Interviewer: A tyrosine sits in a loop at the centre of this site, on a type II toxin-antitoxin system RelE/ParE family toxin from an Anaerolineae bacterium. The binder is a nanobody, numbered sequentially along its chain.

The target sequence is MAGYKVVLSKRASKGLARLSPAARRTAEQVIETYLTTTPLTPIPGKTKRLRGKLAYLMQYDLSYGDRLWYWVDQAEHKVYIEYIGPHP

The starting nanobody is QVQLQESGGGLVQAGGSLRLSCAASGNISSIKTIGWYRQAPGKEREFVAGIIGTNTVYADSVKGRFTISRDNAKNTVYLQMNSLKPEDTAVYYCAADREFGTYDYWGQGTQVTVSS

Co-folded model of the target and the binder:
Amino acid sequence: MAGYKVVLSKRASKGLARLSPAARRTAEQVIETYLTTTPLTPIPGKTKRLRGKLAYLMQYDLSYGDRLWYWVDQAEHKVYIEYIGPHP
Amino acid sequence: QVQLQESGGGLVQAGGSLRLSCAASGNISSIKTIGWYRQAPGKEREFVAGIIGTNTVYADSVKGRFTISRDNAKNTVYLQMNSLKPEDTAVYYCAADREFGTYDYWGQGTQVTVSS
């Protein structure tokens, strides 16, 4: 089964690098497993669509204070990550 | 700079249809998203439908009734609104972002009024 290609924005790449080592390992695992394989399948308690200004984006809760914002382009078979870090 | 110009608003009876247009001009290559928001009297502005990359995104309240499309040759985005309800009454704004949630560019708005 073909996986999704995950692409990080400049902002998301900087956010990933700023995470604690433990949080970064968690984020990298989410990227390599969930986002690469089944990014369109909701995970109760972990993923949700954002509202209002950010309605284009899904959120994955990495930890109480950190989150990952992404959207899925099904036609291109890509996942774009736009932000990683604490509540902005 | 990017300019957005809406057109196509008006008065329509419930169950009817209306098509909104948003013509974009200027430095449009920098835009990540373009789409529609609406604001009813006394309510906060809410997302309706938008285009990001090759994807379309819809608010739950309009799925199945509204269709967003783009004509890249004309740099114009359309919102086809079918099965209109009084609850759809609002000022509809075309909006575009370079970064999510920045509200970089907005049109002036076009009134849609749906009578029962």

How do they meet?

Designer: Every structure and outcome here is a computed prediction, with no binding measurements behind it. That tyrosine, the target's Y56, lies against the binder's T33, F47, I52 and F100. Nearby, the binder's K32 forms a salt bridge with the target's E82. We call the best design so far the template, and each mutation is made on it and judged against it.

Interviewer: In the binder's CDR3, F100 rests against the target's Y56, L57 and E82. Is F100I better, worse or the same for binding?

Designer: Better, by prediction, so it becomes the template. I100 contacts the target's L54, L57 and E82, while the binder's G101 and Y103 gain hydrogen bonds to the backbone of target K53. The smaller hydrophobic side chain probably lets CDR3 settle closer.

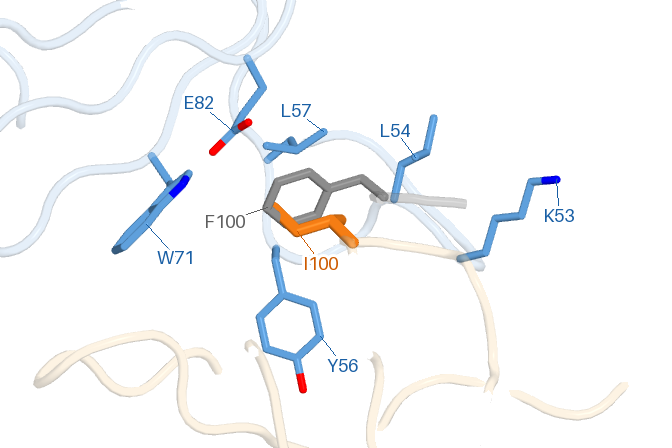
F100I near the target's L54, Y56, L57 and E82, with the old side chain gray, the new one orange and target residues blue. Only one of the repeated predictions is pictured each time, with dashes for its possible hydrogen bonds; the text goes by what most predictions agree on, which may be fewer bonds.

Interviewer: The binder's G35 in CDR1 and I51 in CDR2 only graze the target's Y56. Does G35L+I51M damage the interface?

Designer: Yes, predicted binding suffers badly, and no reliable pose emerges. Leucine may need room that glycine left free, but the two effects can't be separated.

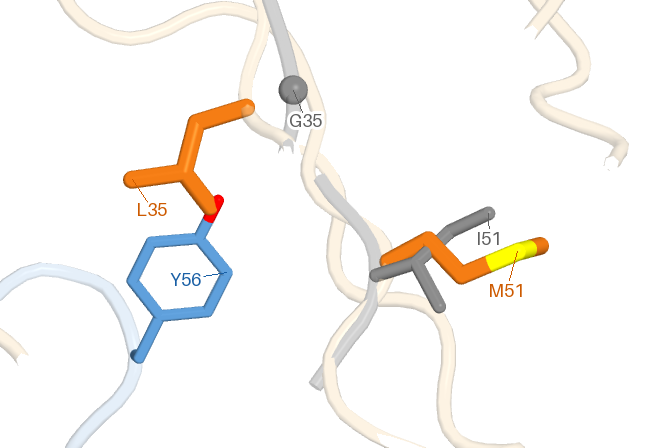
G35L+I51M laid onto the template's pose, with the target's Y56.

Interviewer: T54, in CDR2, hydrogen-bonds to the target's D73 through both backbone and side chain. What happens to binding with T54L?

Designer: It likely falls sharply, and the binder can't be placed with confidence. Leucine has no hydroxyl to offer the aspartate, a plausible cause.

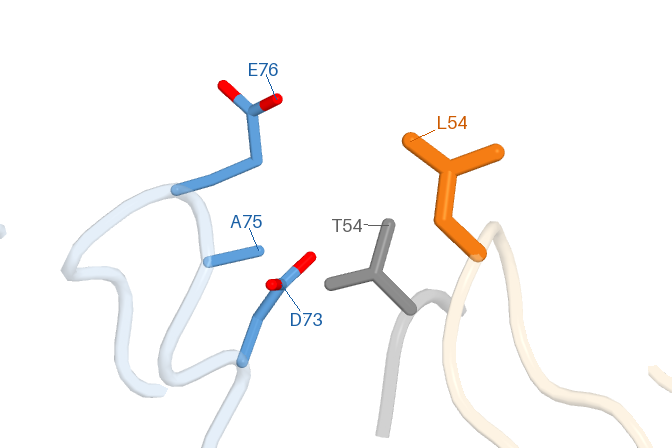
T54L beside the target's D73, A75 and E76.

Interviewer: G101, in CDR3, shares a backbone-to-backbone hydrogen bond with the target's K53. Say whether G101S raises binding.

Designer: It doesn't; predicted binding drops. Serine touches K53 and bonds to its backbone, but the binder's I100 loses the target's L54. Even a small side chain may disturb how this loop sits.

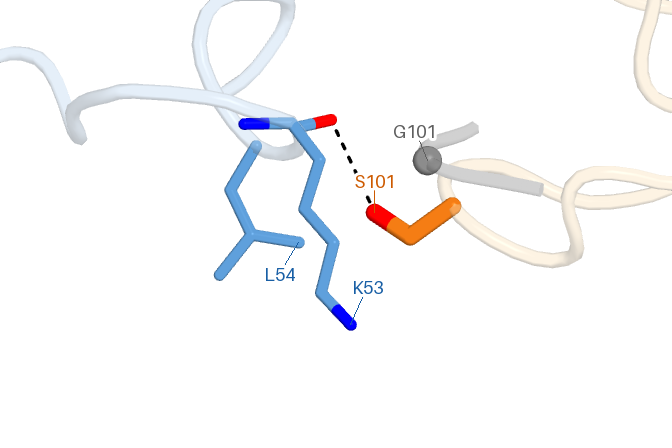
G101S beside the target's K53 and L54.

Interviewer: K32, in CDR1, pairs with the target's E82, and I100 contacts L54, L57 and E82. How does K32I+I100M compare with the template?

Designer: It is predicted to be worse. I32 finds no steady partner, and M100 keeps L57 and E82 but loses L54. The binder's T54 gains the target's A75, yet the backbone bonds from T54 to D73 and from G101 to K53 disappear. Losing the salt bridge could matter, though either mutation may be responsible.

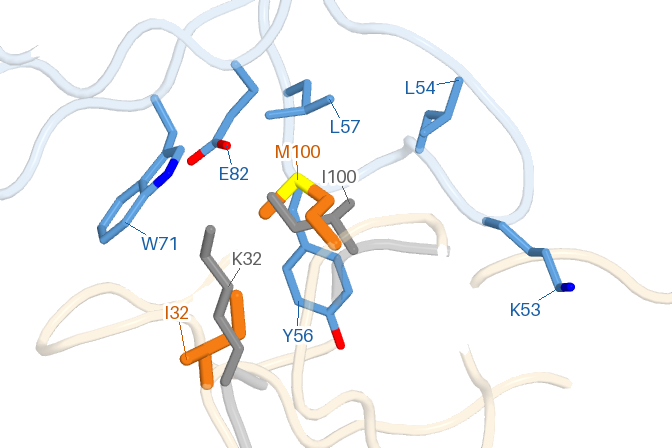
K32I+I100M with the target's L54, L57 and E82.

Interviewer: With I100 lying against the target's L54, L57 and E82, does I100Y harm the interface?

Designer: Yes, binding likely suffers greatly, and the pose becomes uncertain. Tyrosine restores a ring like the starting phenylalanine's and adds a hydroxyl, perhaps too bulky and polar beside those leucines.

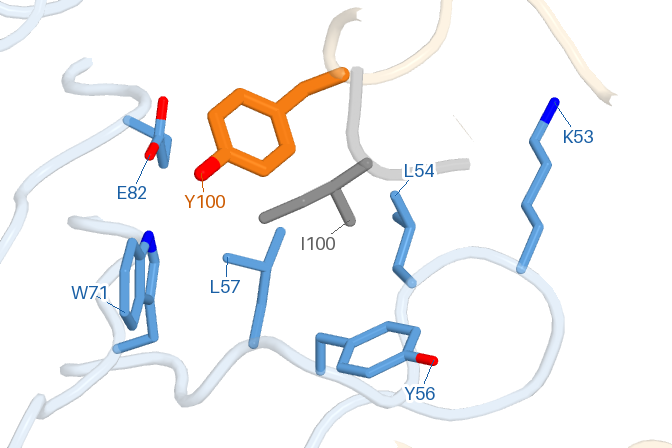
I100Y laid onto the template's pose, near the target's L54, L57 and E82.

Interviewer: I34, in CDR1, hardly reaches the target's Y56. Y103, in CDR3, leans on K53 and bonds to its backbone. What does I34W+Y103Q do to binding?

Designer: It likely goes up, and both mutations enter the template. W34 makes a backbone hydrogen bond to Y56, Q103 still touches K53, and the binder's framework residue F47 gains the target's G52. The K53 hydrogen bonds from positions 101 and 103 go, as does I100's contact with L54. Tryptophan may position the CDR1 backbone better, but neither mutation can take the credit alone.

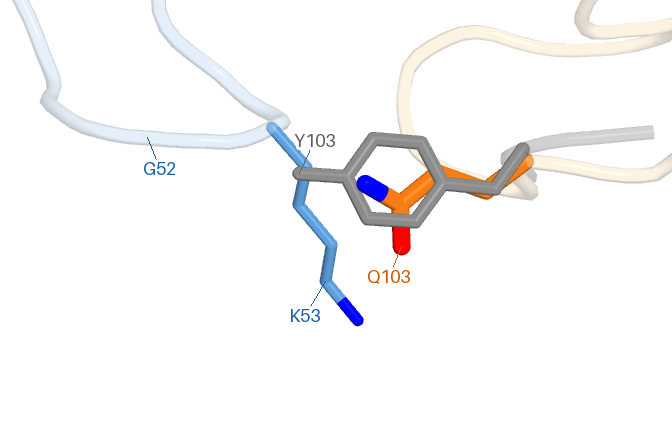
The Y103Q mutation beside the target's G52 and K53.

Interviewer: I52, in CDR2, sits against the target's Y56 and W71. Does I52W raise binding?

Designer: No, it lowers predicted binding steeply and leaves no dependable pose. Those two target rings probably allow too little space for a tryptophan.

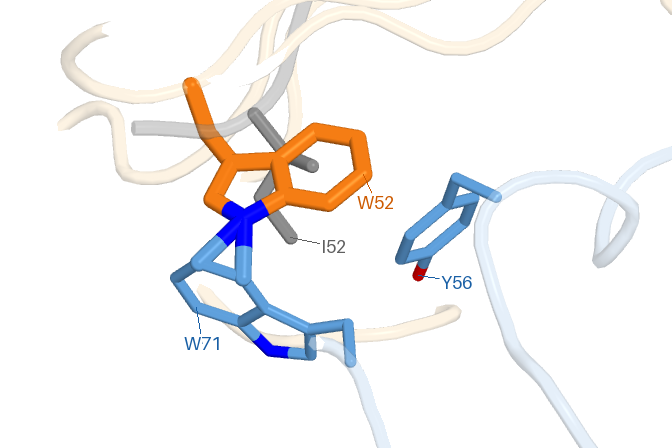
I52W with the target's Y56 and W71.

Interviewer: T33, in CDR1, presses against the target's Y56. Is T33R better, worse or the same?

Designer: Far worse in the prediction, with no settled binding position. Arginine can stack on aromatic rings, but its length and charge seem hard to accommodate where the compact threonine fits.

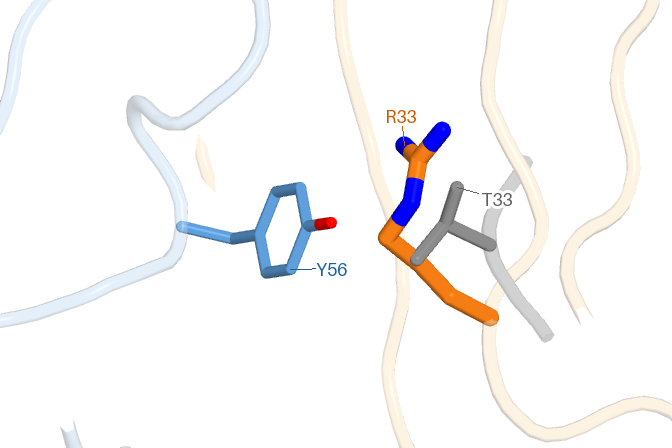
T33R beside the target's Y56.

Interviewer: G50, in CDR2, just brushes the target's Y56. Would G50M damage the interface?

Designer: Yes, binding is expected to suffer heavily, and the complex has no trustworthy arrangement. Glycine's contribution may be the space it leaves for the tyrosine.

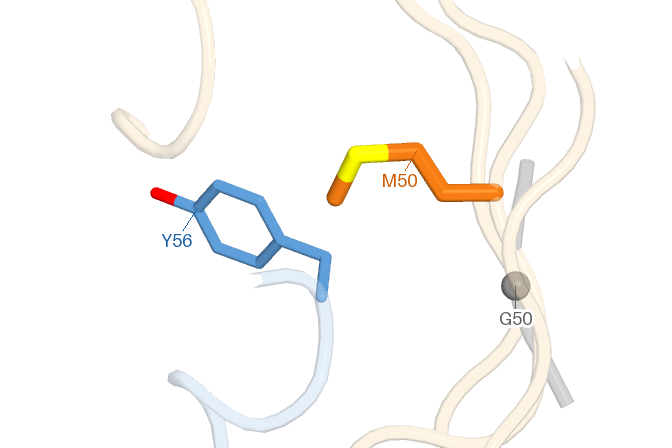
G50M beside the target's Y56.

Interviewer: In this template, T54 hydrogen-bonds to the target's D73 and touches A75. What happens with T54V?

Designer: Binding likely drops a long way, with the pose in doubt. Valine has nearly threonine's shape, with a methyl replacing the hydroxyl. Taken with the leucine result, that suggests the hydrogen bond to D73 is what counts.

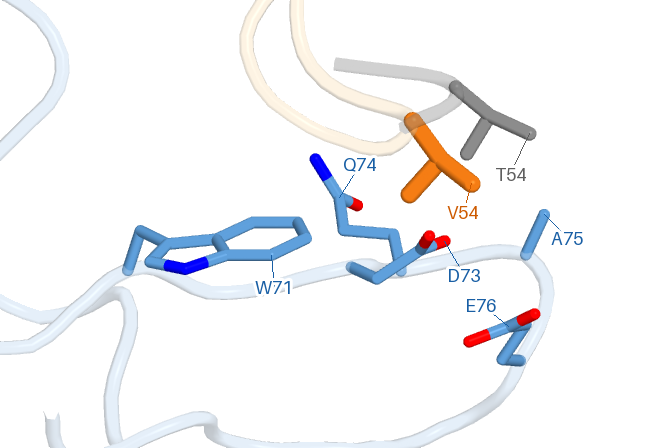
T54V laid onto the template's pose, near the target's D73 and A75.

Interviewer: Back to G50 and its faint contact with the target's Y56. Say whether G50S raises binding.

Designer: It doesn't; predicted binding is much lower, and no clear pose forms. Serine is small and polar, yet fares like methionine, so there may be no room for any side chain.

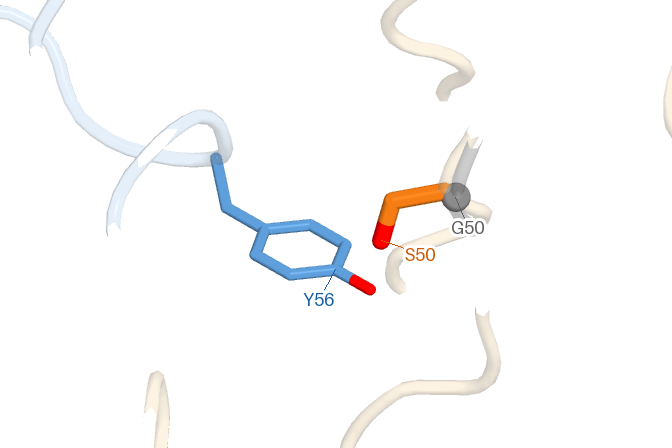
G50S laid onto the template's pose, with the target's Y56.

Interviewer: I52 contacts the target's Y56 and W71. Where does I52G stand against the template?

Designer: It is predicted to be far worse, without a convincing pose. Glycine presumably leaves both rings uncovered. Since tryptophan also fares poorly, the position seems to need a medium-sized hydrophobic group.

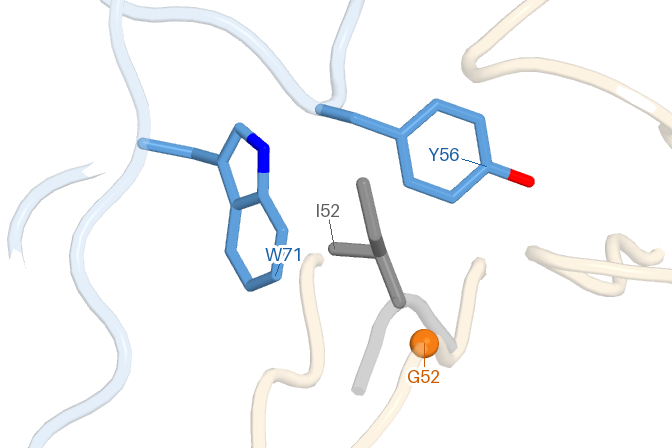
I52G laid onto the template's pose, with the target's Y56 and W71.

Interviewer: N55, in CDR2, starts out bonded to the backbone of the target's V72, but now scarcely touches that residue. Does N55V hurt the interface?

Designer: No, it likely benefits binding, and it joins the template. V55 nestles against the target's W71 and D73, and I100 regains L54. Trading an underused amide for a nonpolar group beside the tryptophan plausibly outweighs two drawbacks: the binder's V57 loses the target's R49, and the binder's E99 comes near the similarly charged E82.

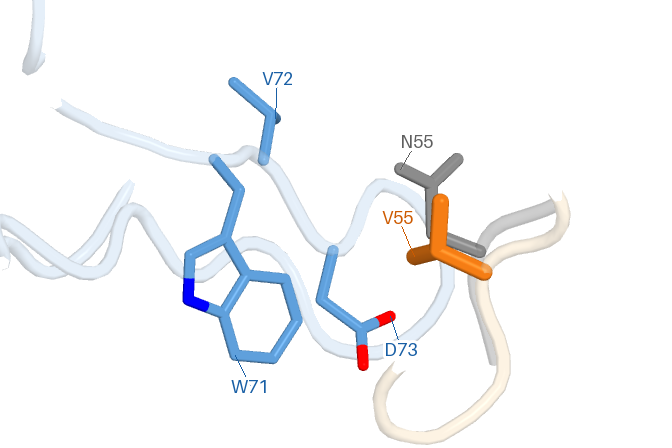
N55V with the target's W71, V72 and D73.

Interviewer: I100 now contacts the target's L54, Y56, L57 and E82. What happens to binding with I100M alone?

Designer: It likely plunges, and no firm pose is found. Flexible, unbranched methionine may fill this spot less well than isoleucine. The contacts don't explain why it keeps a pose in the earlier design with K32I.

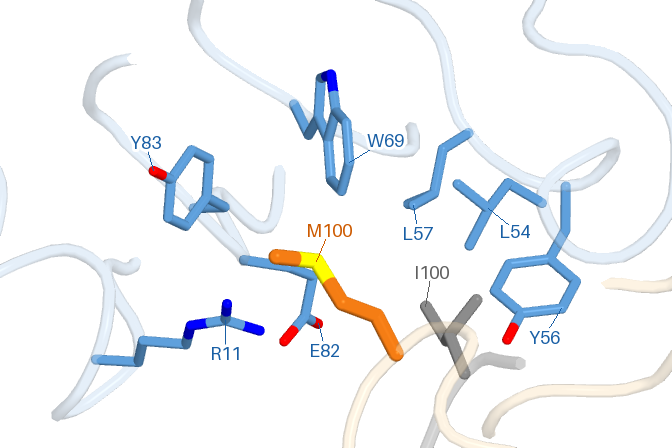
I100M near the target's L54, Y56, L57 and E82.

Interviewer: At the same position, against the same target residues, does I100N raise binding?

Designer: No, predicted binding falls greatly, and the binder's placement is unclear. Asparagine is roughly the same size, but its polar amide probably suits the leucines poorly.

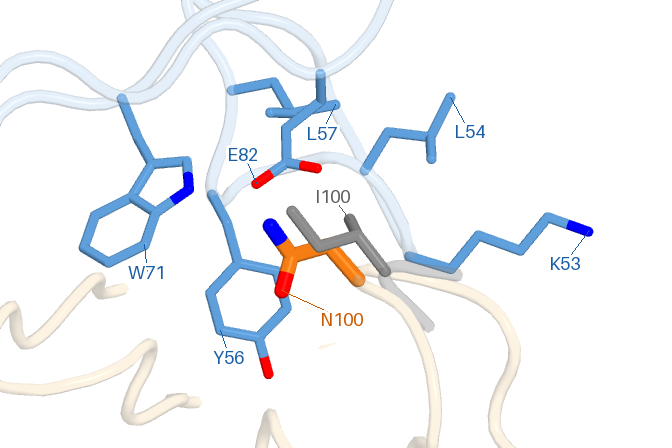
I100N laid onto the template's pose, near the target's L54, Y56 and L57.

Interviewer: G50 still lies at the fringe of the target's Y56. Is G50N better, worse or the same?

Designer: Much worse, as modelled, and the pose shifts. N50 touches Y56 and bonds to the target's K53 backbone, while the binder's T33 bonds to Y56 and K32 presses on E82. However, W34 loses its backbone bond to Y56, and F47 leaves A55 and Y56 for K53. The added side chain appears to push the binder out of register despite the new contacts.

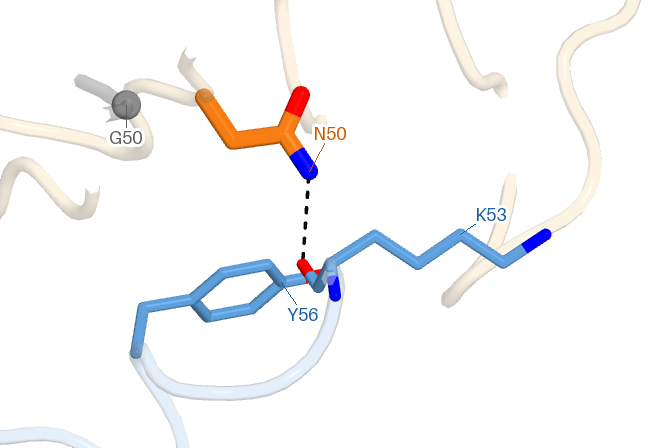
G50N with the target's K53 and Y56.

Interviewer: In the current template, G101 only skims the target's K53 and L54. Does G101S damage the interface here?

Designer: Yes, binding likely suffers, and by a wide margin this time. Serine again touches K53 and bonds to its backbone, but F47 moves from A55 and Y56 to K53, and W34's bond to Y56 is lost. A local gain seems to cost the central fit.

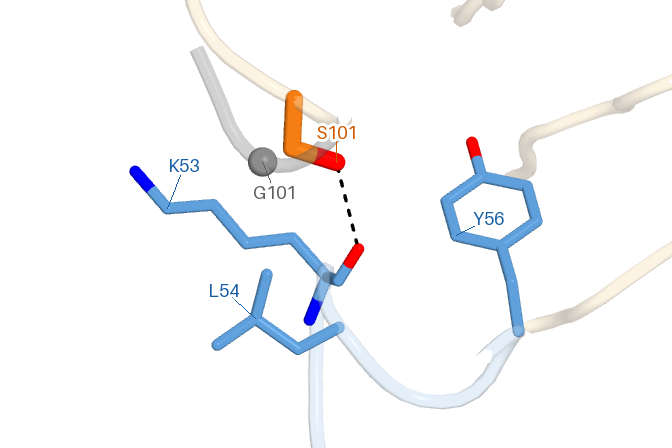
G101S with the target's K53, L54 and Y56.

Interviewer: Which design is best overall?

Designer: The one carrying I34W+N55V+F100I+Y103Q. It is predicted to bind far better than the start, with a confidently modelled interface.

Its sequence is QVQLQESGGGLVQAGGSLRLSCAASGNISSIKTWGWYRQAPGKEREFVAGIIGTVTVYADSVKGRFTISRDNAKNTVYLQMNSLKPEDTAVYYCAADREIGTQDYWGQGTQVTVSS

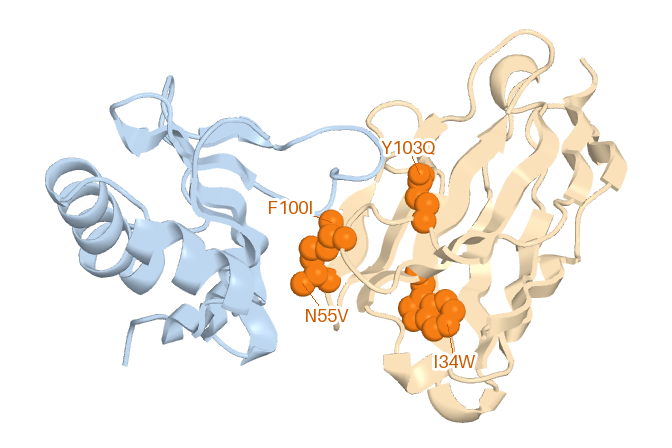
The final complex, with the target pale blue, the binder pale orange and side chains that differ from the start as orange spheres.

Interviewer: So what does this target want from a binder?

Designer: The predictions favor a close fit around the target's Y56, supplied by the binder's T33, F47, I52 and V57 and the backbone of W34, which is only assessed together with Q103. They favor branched hydrophobic side chains elsewhere too: isoleucine at binder position 100 against the target's L54 and L57, and valine at 55 against W71. Position 54 seems to need its hydroxyl for the target's D73, and K32 keeps a salt bridge to E82, though its value is never isolated.

They also favor leaving glycine at binder positions 50 and 101, where added hydrogen bonds come with weaker predicted binding. The things to avoid are a long charged side chain at 33, a very large or absent one at 52, a purely nonpolar one at 54, and aromatic, polar or unbranched replacements at 100.